Student: The target is an HdeA/HdeB family protein from Asticcacaulis: MFGRLVMGMMLVAGAAQAQTAVPPAPVPQSSKQELEEFAKGCAAVYLMAADTAKGDDLSQAMVRGASTVDYYRQSTGLTAEQVNQAITDMRDRLTERLARNPQPSLKELRANCDAAFSRAGG

The starting nanobody, numbered sequentially like the target, is: QVQLVESGGGLVQAGGSLRLSCAASGSEATVASYGWYRQAPGKQRELVAAIKVKLAKYYADSVKGRFTLSRDNAKNTVYLQMNSLKPEDTAVYYCNVYGRSVYWGQGTQVTVSS

Structure prediction before any mutation:
Amino acid sequence: MFGRLVMGMMLVAGAAQAQTAVPPAPVPQSSKQELEEFAKGCAAVYLMAADTAKGDDLSQAMVRGASTVDYYRQSTGLTAEQVNQAITDMRDRLTERLARNPQPSLKELRANCDAAFSRAGG
Amino acid sequence: QVQLVESGGGLVQAGGSLRLSCAASGSEATVASYGWYRQAPGKQRELVAAIKVKLAKYYADSVKGRFTLSRDNAKNTVYLQMNSLKPEDTAVYYCNVYGRSVYWGQGTQVTVSS
């Protein structure tokens, strides 16, 4: 899903909102870097969603989070340690942003990530 | 940083049992969820079981009633008790941890002979 570079359905313009970890909805022709920033943000969002998720929602958050991390690693070519650090940094930034300004909420941020999976059929 | 140590894999006859362990170590203050995934040759990796700090659990339909996941929060360790093993359970089993990032173990082989 995130591990496949599928034209049109996986493209997301995330660059302008990188500090909030809220990339906008996918657009055609997003650059590789924009997709990578979107994936990094979504990995953090799914990690945070898993903290409160239960049952099938926990499964979805974990599976989609892992798929998103796999895509980020494969696309960037970073080592596992570098990927983990990048996602940790993003999660810390998002936590601080939500404490300072709760809008958009974590639920709204996740909806953008889920839309990318829905478009890819997953 | 988090390091995961998996253990307990091996060769077992069909109908037998194994207990997998996954111990997380490192400076992470909070671990939200542990997951066990498995991957058989030529197949996609699948989530088999997951457990949260509050003991809420998930099991894939293919293992419900046969696998039991438990957690020792004091040790940051989870255990996967696998009973009534079948040849189709043969796979490399991976522990992962959803904390501040996603961390993976190196995997442990489980082989179930008929």

Tutor: Every structure and binding effect here is a computational prediction, not a measurement.

Student: The first trial changes binder Ser101 to Gly, in CDR3. Is it likely to gain or lose affinity?

Tutor: Likely to gain, so it is kept. Serine hydrogen-bonds to target Asn84 and rests against Ile87. Glycine gives that up, but binder Arg100 and Val102 gain backbone hydrogen bonds to target Thr88 and Asn84. Its flexibility may let the loop settle closer.

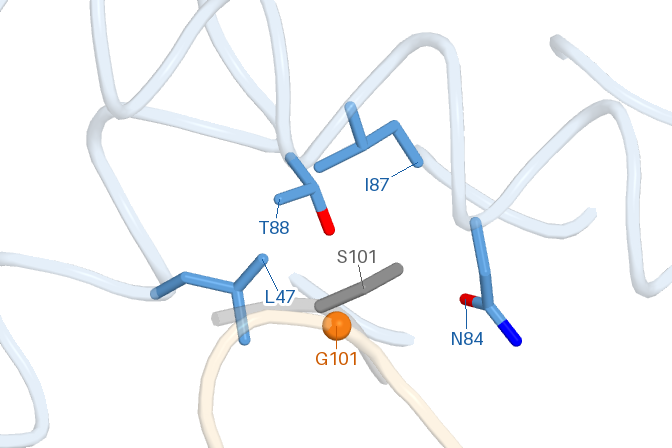
Ser101 to Gly, with the old side chain gray, the new residue orange, and target Leu47, Asn84, Ile87 and Thr88 blue. Each close-up shows one of several predicted models, with close polar atoms joined by dashes; the text follows the consensus of the predictions, so the two can differ.

Student: Relative to the best design so far, would Tyr58 to Ser in CDR2 be expected to raise or lower binding?

Tutor: Lower it sharply, most likely. Tyrosine lies against target Gly55 and Ser59, while the serine variant has no reliable pose. The ring's broad surface probably matters, and Tyr58 stays.

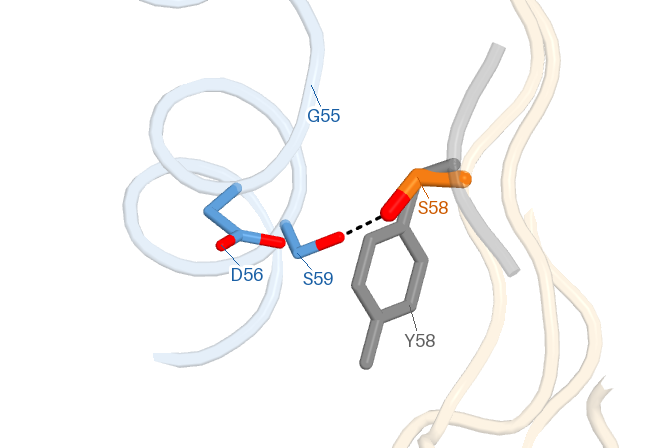
Tyr58 to Ser beside target Gly55, Asp56 and Ser59.

Student: Gain, loss or no change from Tyr34 to Ser in CDR1 with Tyr103 to Glu in CDR3?

Tutor: A large predicted loss. Binder Tyr34 grazes target Met62, and Tyr103 leans on target Asn84. With both replaced, the binder cannot be placed confidently, though neither replacement can be blamed alone.

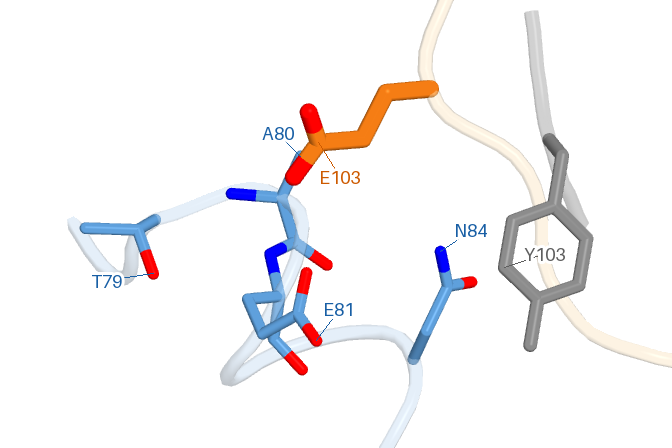
Tyr103 to Glu, overlaid on the earlier pose, near target Glu81 and Asn84.

Student: How would you classify predicted binding after Tyr58 to His with Gly99 to Met in CDR3?

Tutor: Greatly decreased, by prediction, with no dependable pose. Histidine offers target Gly55 and Ser59 a smaller ring, and methionine might crowd the backbone hydrogen bond from Gly99 to target Arg91. Either could be responsible.

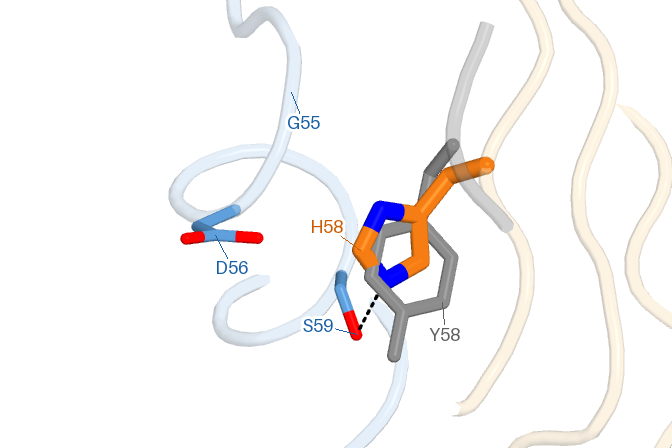
Tyr58 to His beside target Gly55, Asp56 and Ser59.

Student: Is Tyr98 to Asn in CDR3 likely to gain or lose affinity?

Tutor: Likely to lose a great deal. Tyrosine covers a largely nonpolar target patch of Leu47, Ala50, Met62 and Gly65. Short, polar asparagine probably cannot fill that space, and no convincing pose emerges.

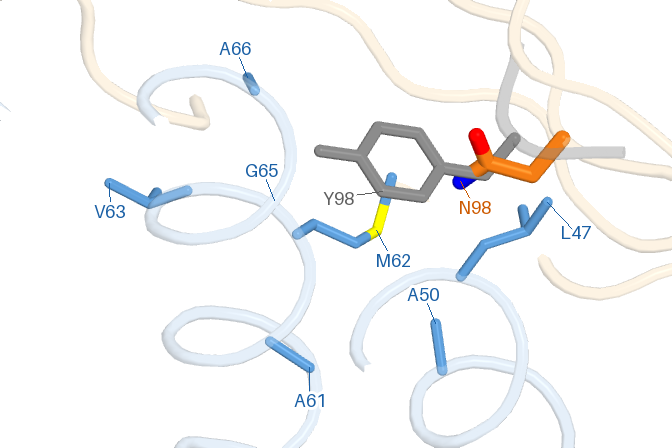
Tyr98 to Asn among target Leu47, Ala50, Met62 and Gly65.

Student: Would Tyr58 to Gln be expected to raise or lower binding?

Tutor: Lower it greatly, most likely. The binder's placement becomes uncertain, suggesting that a flexible amide substitutes poorly for a flat ring against target Gly55 and Ser59.

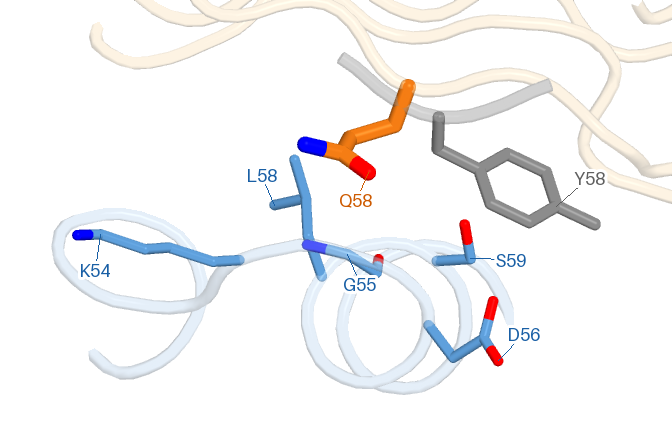
Tyr58 to Gln near target Gly55, Leu58 and Ser59.

Student: Gain, loss or no change from Tyr103 to His?

Tutor: A predicted loss. Histidine trades packing against target Asn84 for a hydrogen bond to it. Binder Gln1 gains a bond to target Glu81, while binder Tyr98 loses touch with target Gly65. New hydrogen bonds compete with water, so they may not repay lost packing.

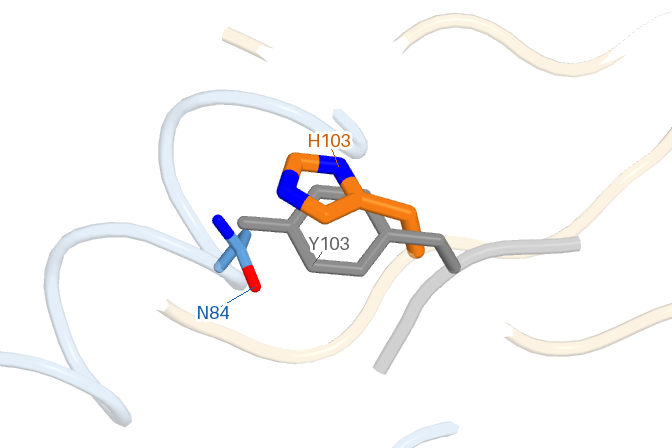
Tyr103 to His beside target Asn84.

Student: How would you classify modelled binding after Lys52 to Tyr in CDR2?

Tutor: Predicted to be greatly decreased. Lysine hydrogen-bonds to the backbone of target Ala50, Asp51 and Ala53, at a helix end where exposed carbonyls suit a positive charge. Tyrosine presumably cannot reproduce this, and gives no trustworthy pose.

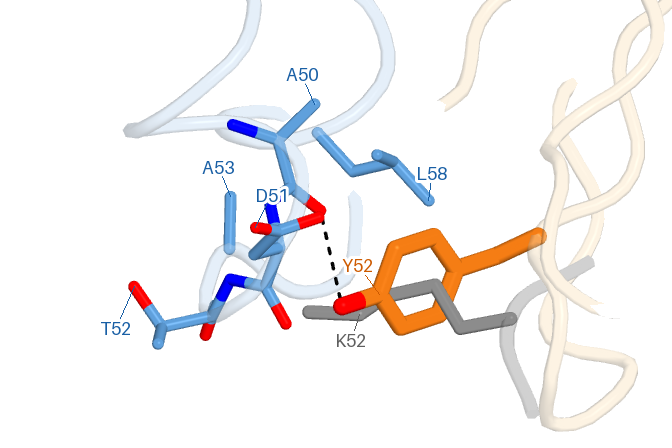
Lys52 to Tyr near target Ala50, Asp51, Ala53 and Leu58.

Student: Is Tyr103 to Asn likely to gain or lose affinity?

Tutor: Likely to lose. The pose shifts, and asparagine leaves target Asn84, only brushing Asp70 and Arg73. Binder Gly99 loses its bond to target Arg91, and Arg100 its links to target Thr88 and Asp92. The tyrosine may therefore help position the loop.

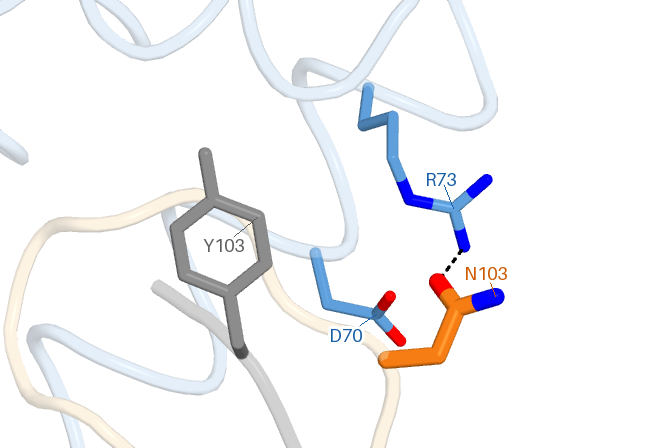
Tyr103 to Asn near target Asp70 and Arg73, with the old binder overlaid on the new pose.

Student: Would Arg100 to Met with Gly101 to Ser, both in CDR3, be predicted to raise or lower binding?

Tutor: Lower it substantially, most likely, leaving no reliable pose. Methionine cannot form arginine's salt bridge with target Asp92, and serine undoes the earlier gain. Both plausibly contribute.

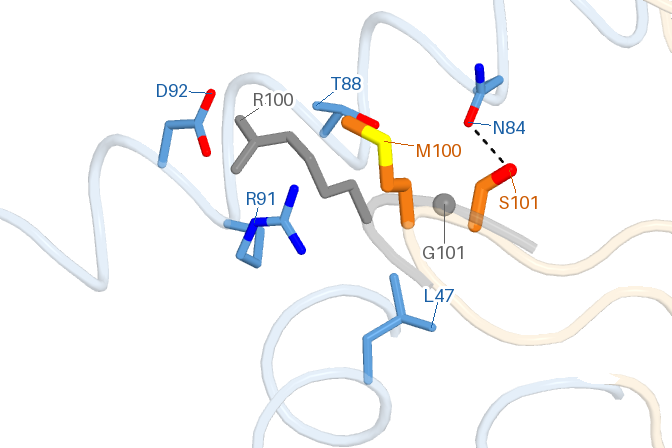
Arg100 to Met and Gly101 to Ser near target Asn84, Thr88 and Asp92.

Student: Gain, loss or no change from Ser33 to Thr in CDR1?

Tutor: A predicted gain, and Thr33 joins Gly101 in the best design so far. Both serine and threonine touch target Met62, so the contacts alone do not explain it. The added methyl may fit that nonpolar side chain more snugly.

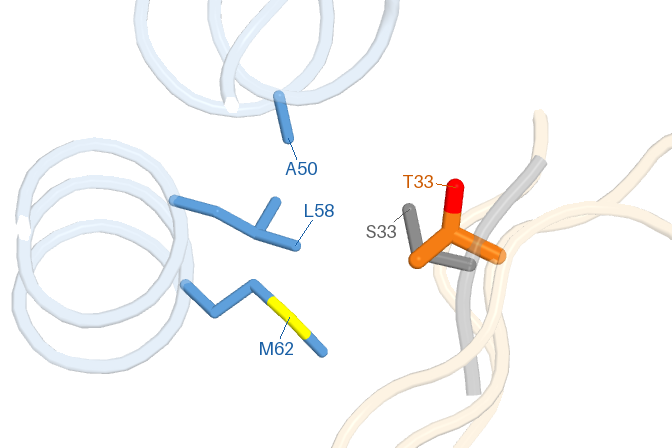
Ser33 to Thr near target Ala50, Leu58 and Met62.

Student: How would you classify computed binding after Tyr58 to Thr?

Tutor: Decreased, by prediction. Threonine touches target Gly55 and Leu58 and hydrogen-bonds to Ser59 and the Gly55 backbone. These bonds apparently do not make up for the ring's packing.

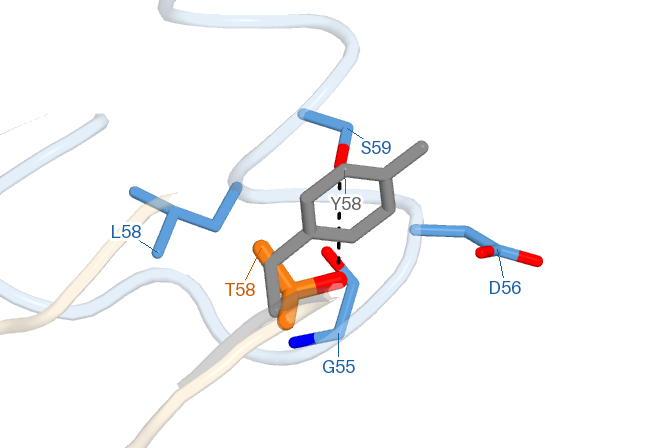
Tyr58 to Thr beside target Gly55, Leu58 and Ser59.

Student: Is Tyr58 to Lys likely to gain or lose affinity?

Tutor: Likely to lose heavily. Lysine keeps contact with target Gly55 and forms a salt bridge with Asp56, but leaves Ser59. A charge pair seems worth less here than an aromatic face.

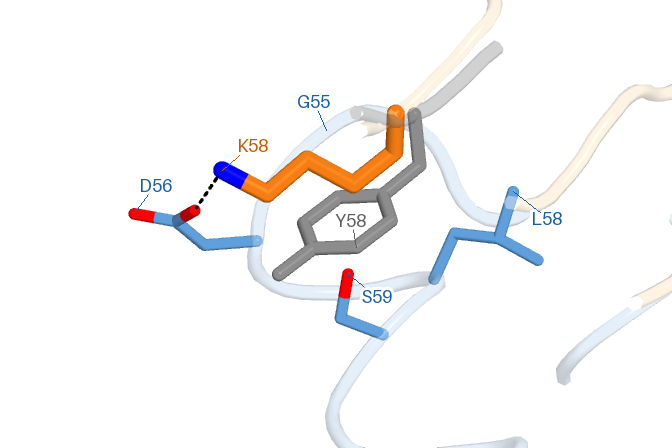
Tyr58 to Lys beside target Gly55, Asp56 and Ser59.

Student: Would Gly101 to Arg be expected to raise or lower binding?

Tutor: Lower it severely, most likely. Glycine just skims target Leu47, Asn84 and Thr88, while arginine yields no credible pose. Since serine also fares worse than glycine, this position probably needs flexibility or has little room.

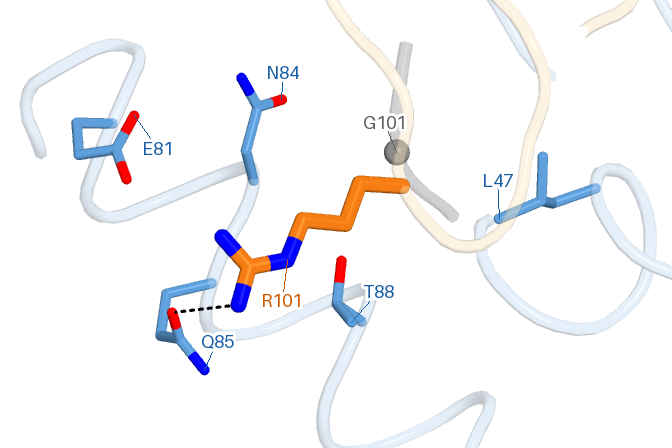
Gly101 to Arg near target Leu47, Asn84 and Thr88.

Student: Gain, loss or no change from Thr33 to Ile?

Tutor: A predicted gain, and it is carried forward. Isoleucine keeps the contact with target Met62 and also reaches target Ala50. The progression from serine through threonine to isoleucine suggests that this patch rewards more nonpolar surface.

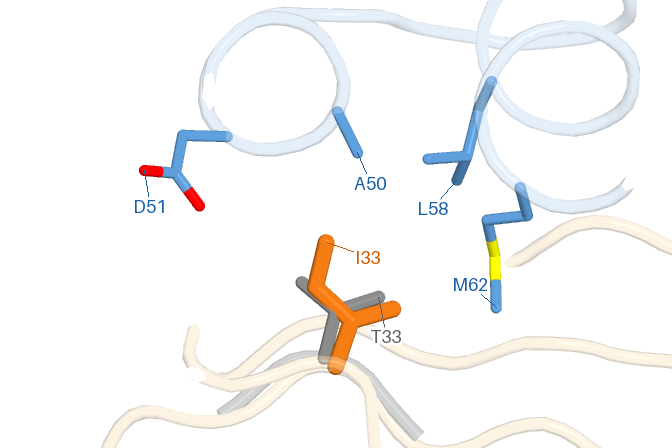
Thr33 to Ile near target Ala50, Leu58 and Met62.

Student: How would you classify modelled binding after Tyr58 to Ser with Val102 to Ser in CDR3?

Tutor: Predicted to be greatly decreased, with no dependable pose. The pair removes the ring against target Ser59 and the valine against target Leu47 and Val69. Ser58 is already very damaging alone, so the valine's share is unclear.

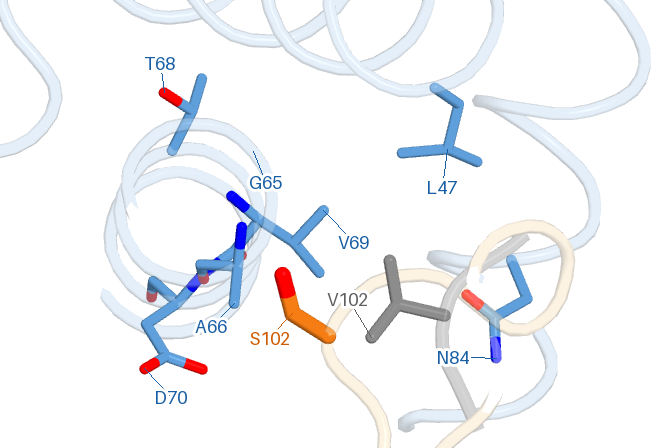
Val102 to Ser, overlaid on the earlier pose, near target Leu47, Val69 and Asn84.

Student: Is Tyr98 to Gln with Gly99 to Ser likely to gain or lose affinity?

Tutor: Likely to gain, and both are kept. Glutamine retains the packing against target Leu47 and Met62 and the bond to the Met62 backbone, but loses the bond to Ala66. Serine preserves the backbone bond to target Arg91. Glutamine may reach where the shorter asparagine cannot, but the contacts do not explain the gain, and neither replacement earns sole credit.

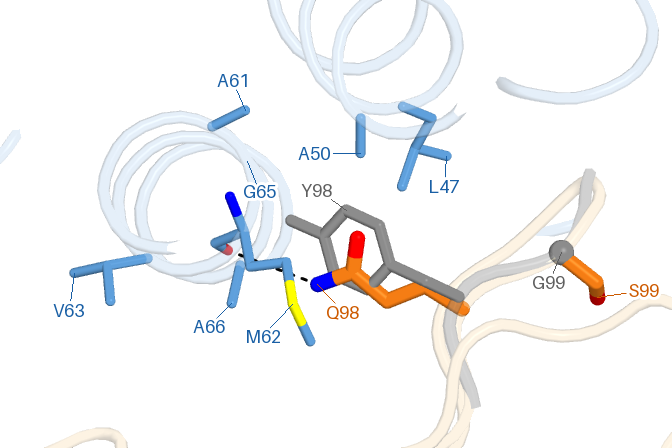
Tyr98 to Gln and Gly99 to Ser, with target Leu47, Met62 and Ala66.

Student: Would Ala32 to Met in CDR1 be expected to raise or lower binding?

Tutor: Lower it, most likely, so alanine stays. Alanine has no steady target contact, and methionine only grazes target Asp51. A long nonpolar side chain probably has little to gain beside that charge.

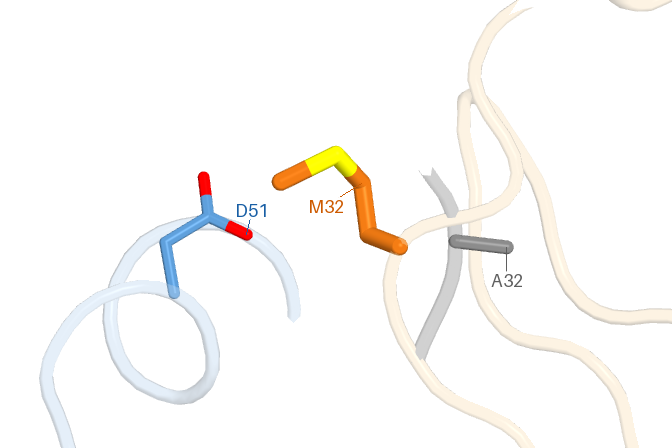
Ala32 to Met beside target Asp51.

Student: Which design comes out best overall?

Tutor: The one combining Ser33 to Ile, Tyr98 to Gln, Gly99 to Ser and Ser101 to Gly. It is predicted to bind far better than the start, with a confidently modelled interface: QVQLVESGGGLVQAGGSLRLSCAASGSEATVAIYGWYRQAPGKQRELVAAIKVKLAKYYADSVKGRFTLSRDNAKNTVYLQMNSLKPEDTAVYYCNVQSRGVYWGQGTQVTVSS

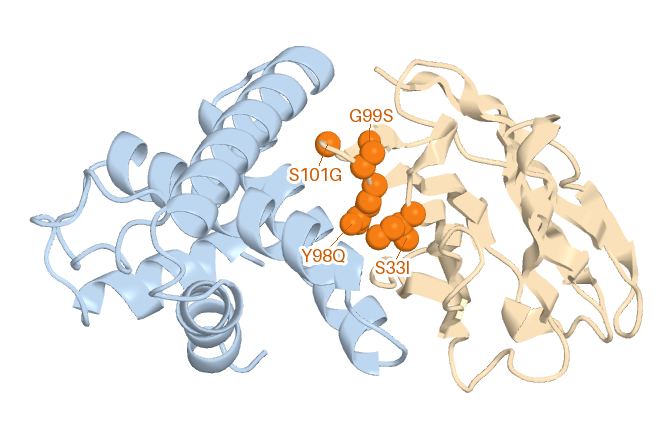
The whole complex, with the target pale blue, the binder pale orange and side chains that differ from the start as orange spheres.

Student: What does this target want from a binder?

Tutor: The predictions favor covering the target's nonpolar patch around Leu47, Ala50 and Met62. Binder Ile33, Leu47, Ala50 and Val102 supply nonpolar surface there, and position 98 seems to need reach, as with tyrosine or with glutamine paired with Ser99.

Around that patch, they favor positive side chains: binder Lys52 at the target's helix end, Arg100 against target Asp92, and framework Arg45 against target Asp70, though that last pairing goes untested. They also favor tyrosine at binder positions 58 and 103, and glycine at 101.

They disfavor bulk at binder positions 32 and 101, a short polar residue at 98, and trading Tyr58 or Tyr103 for a polar or charged side chain, even one that adds a hydrogen bond or salt bridge.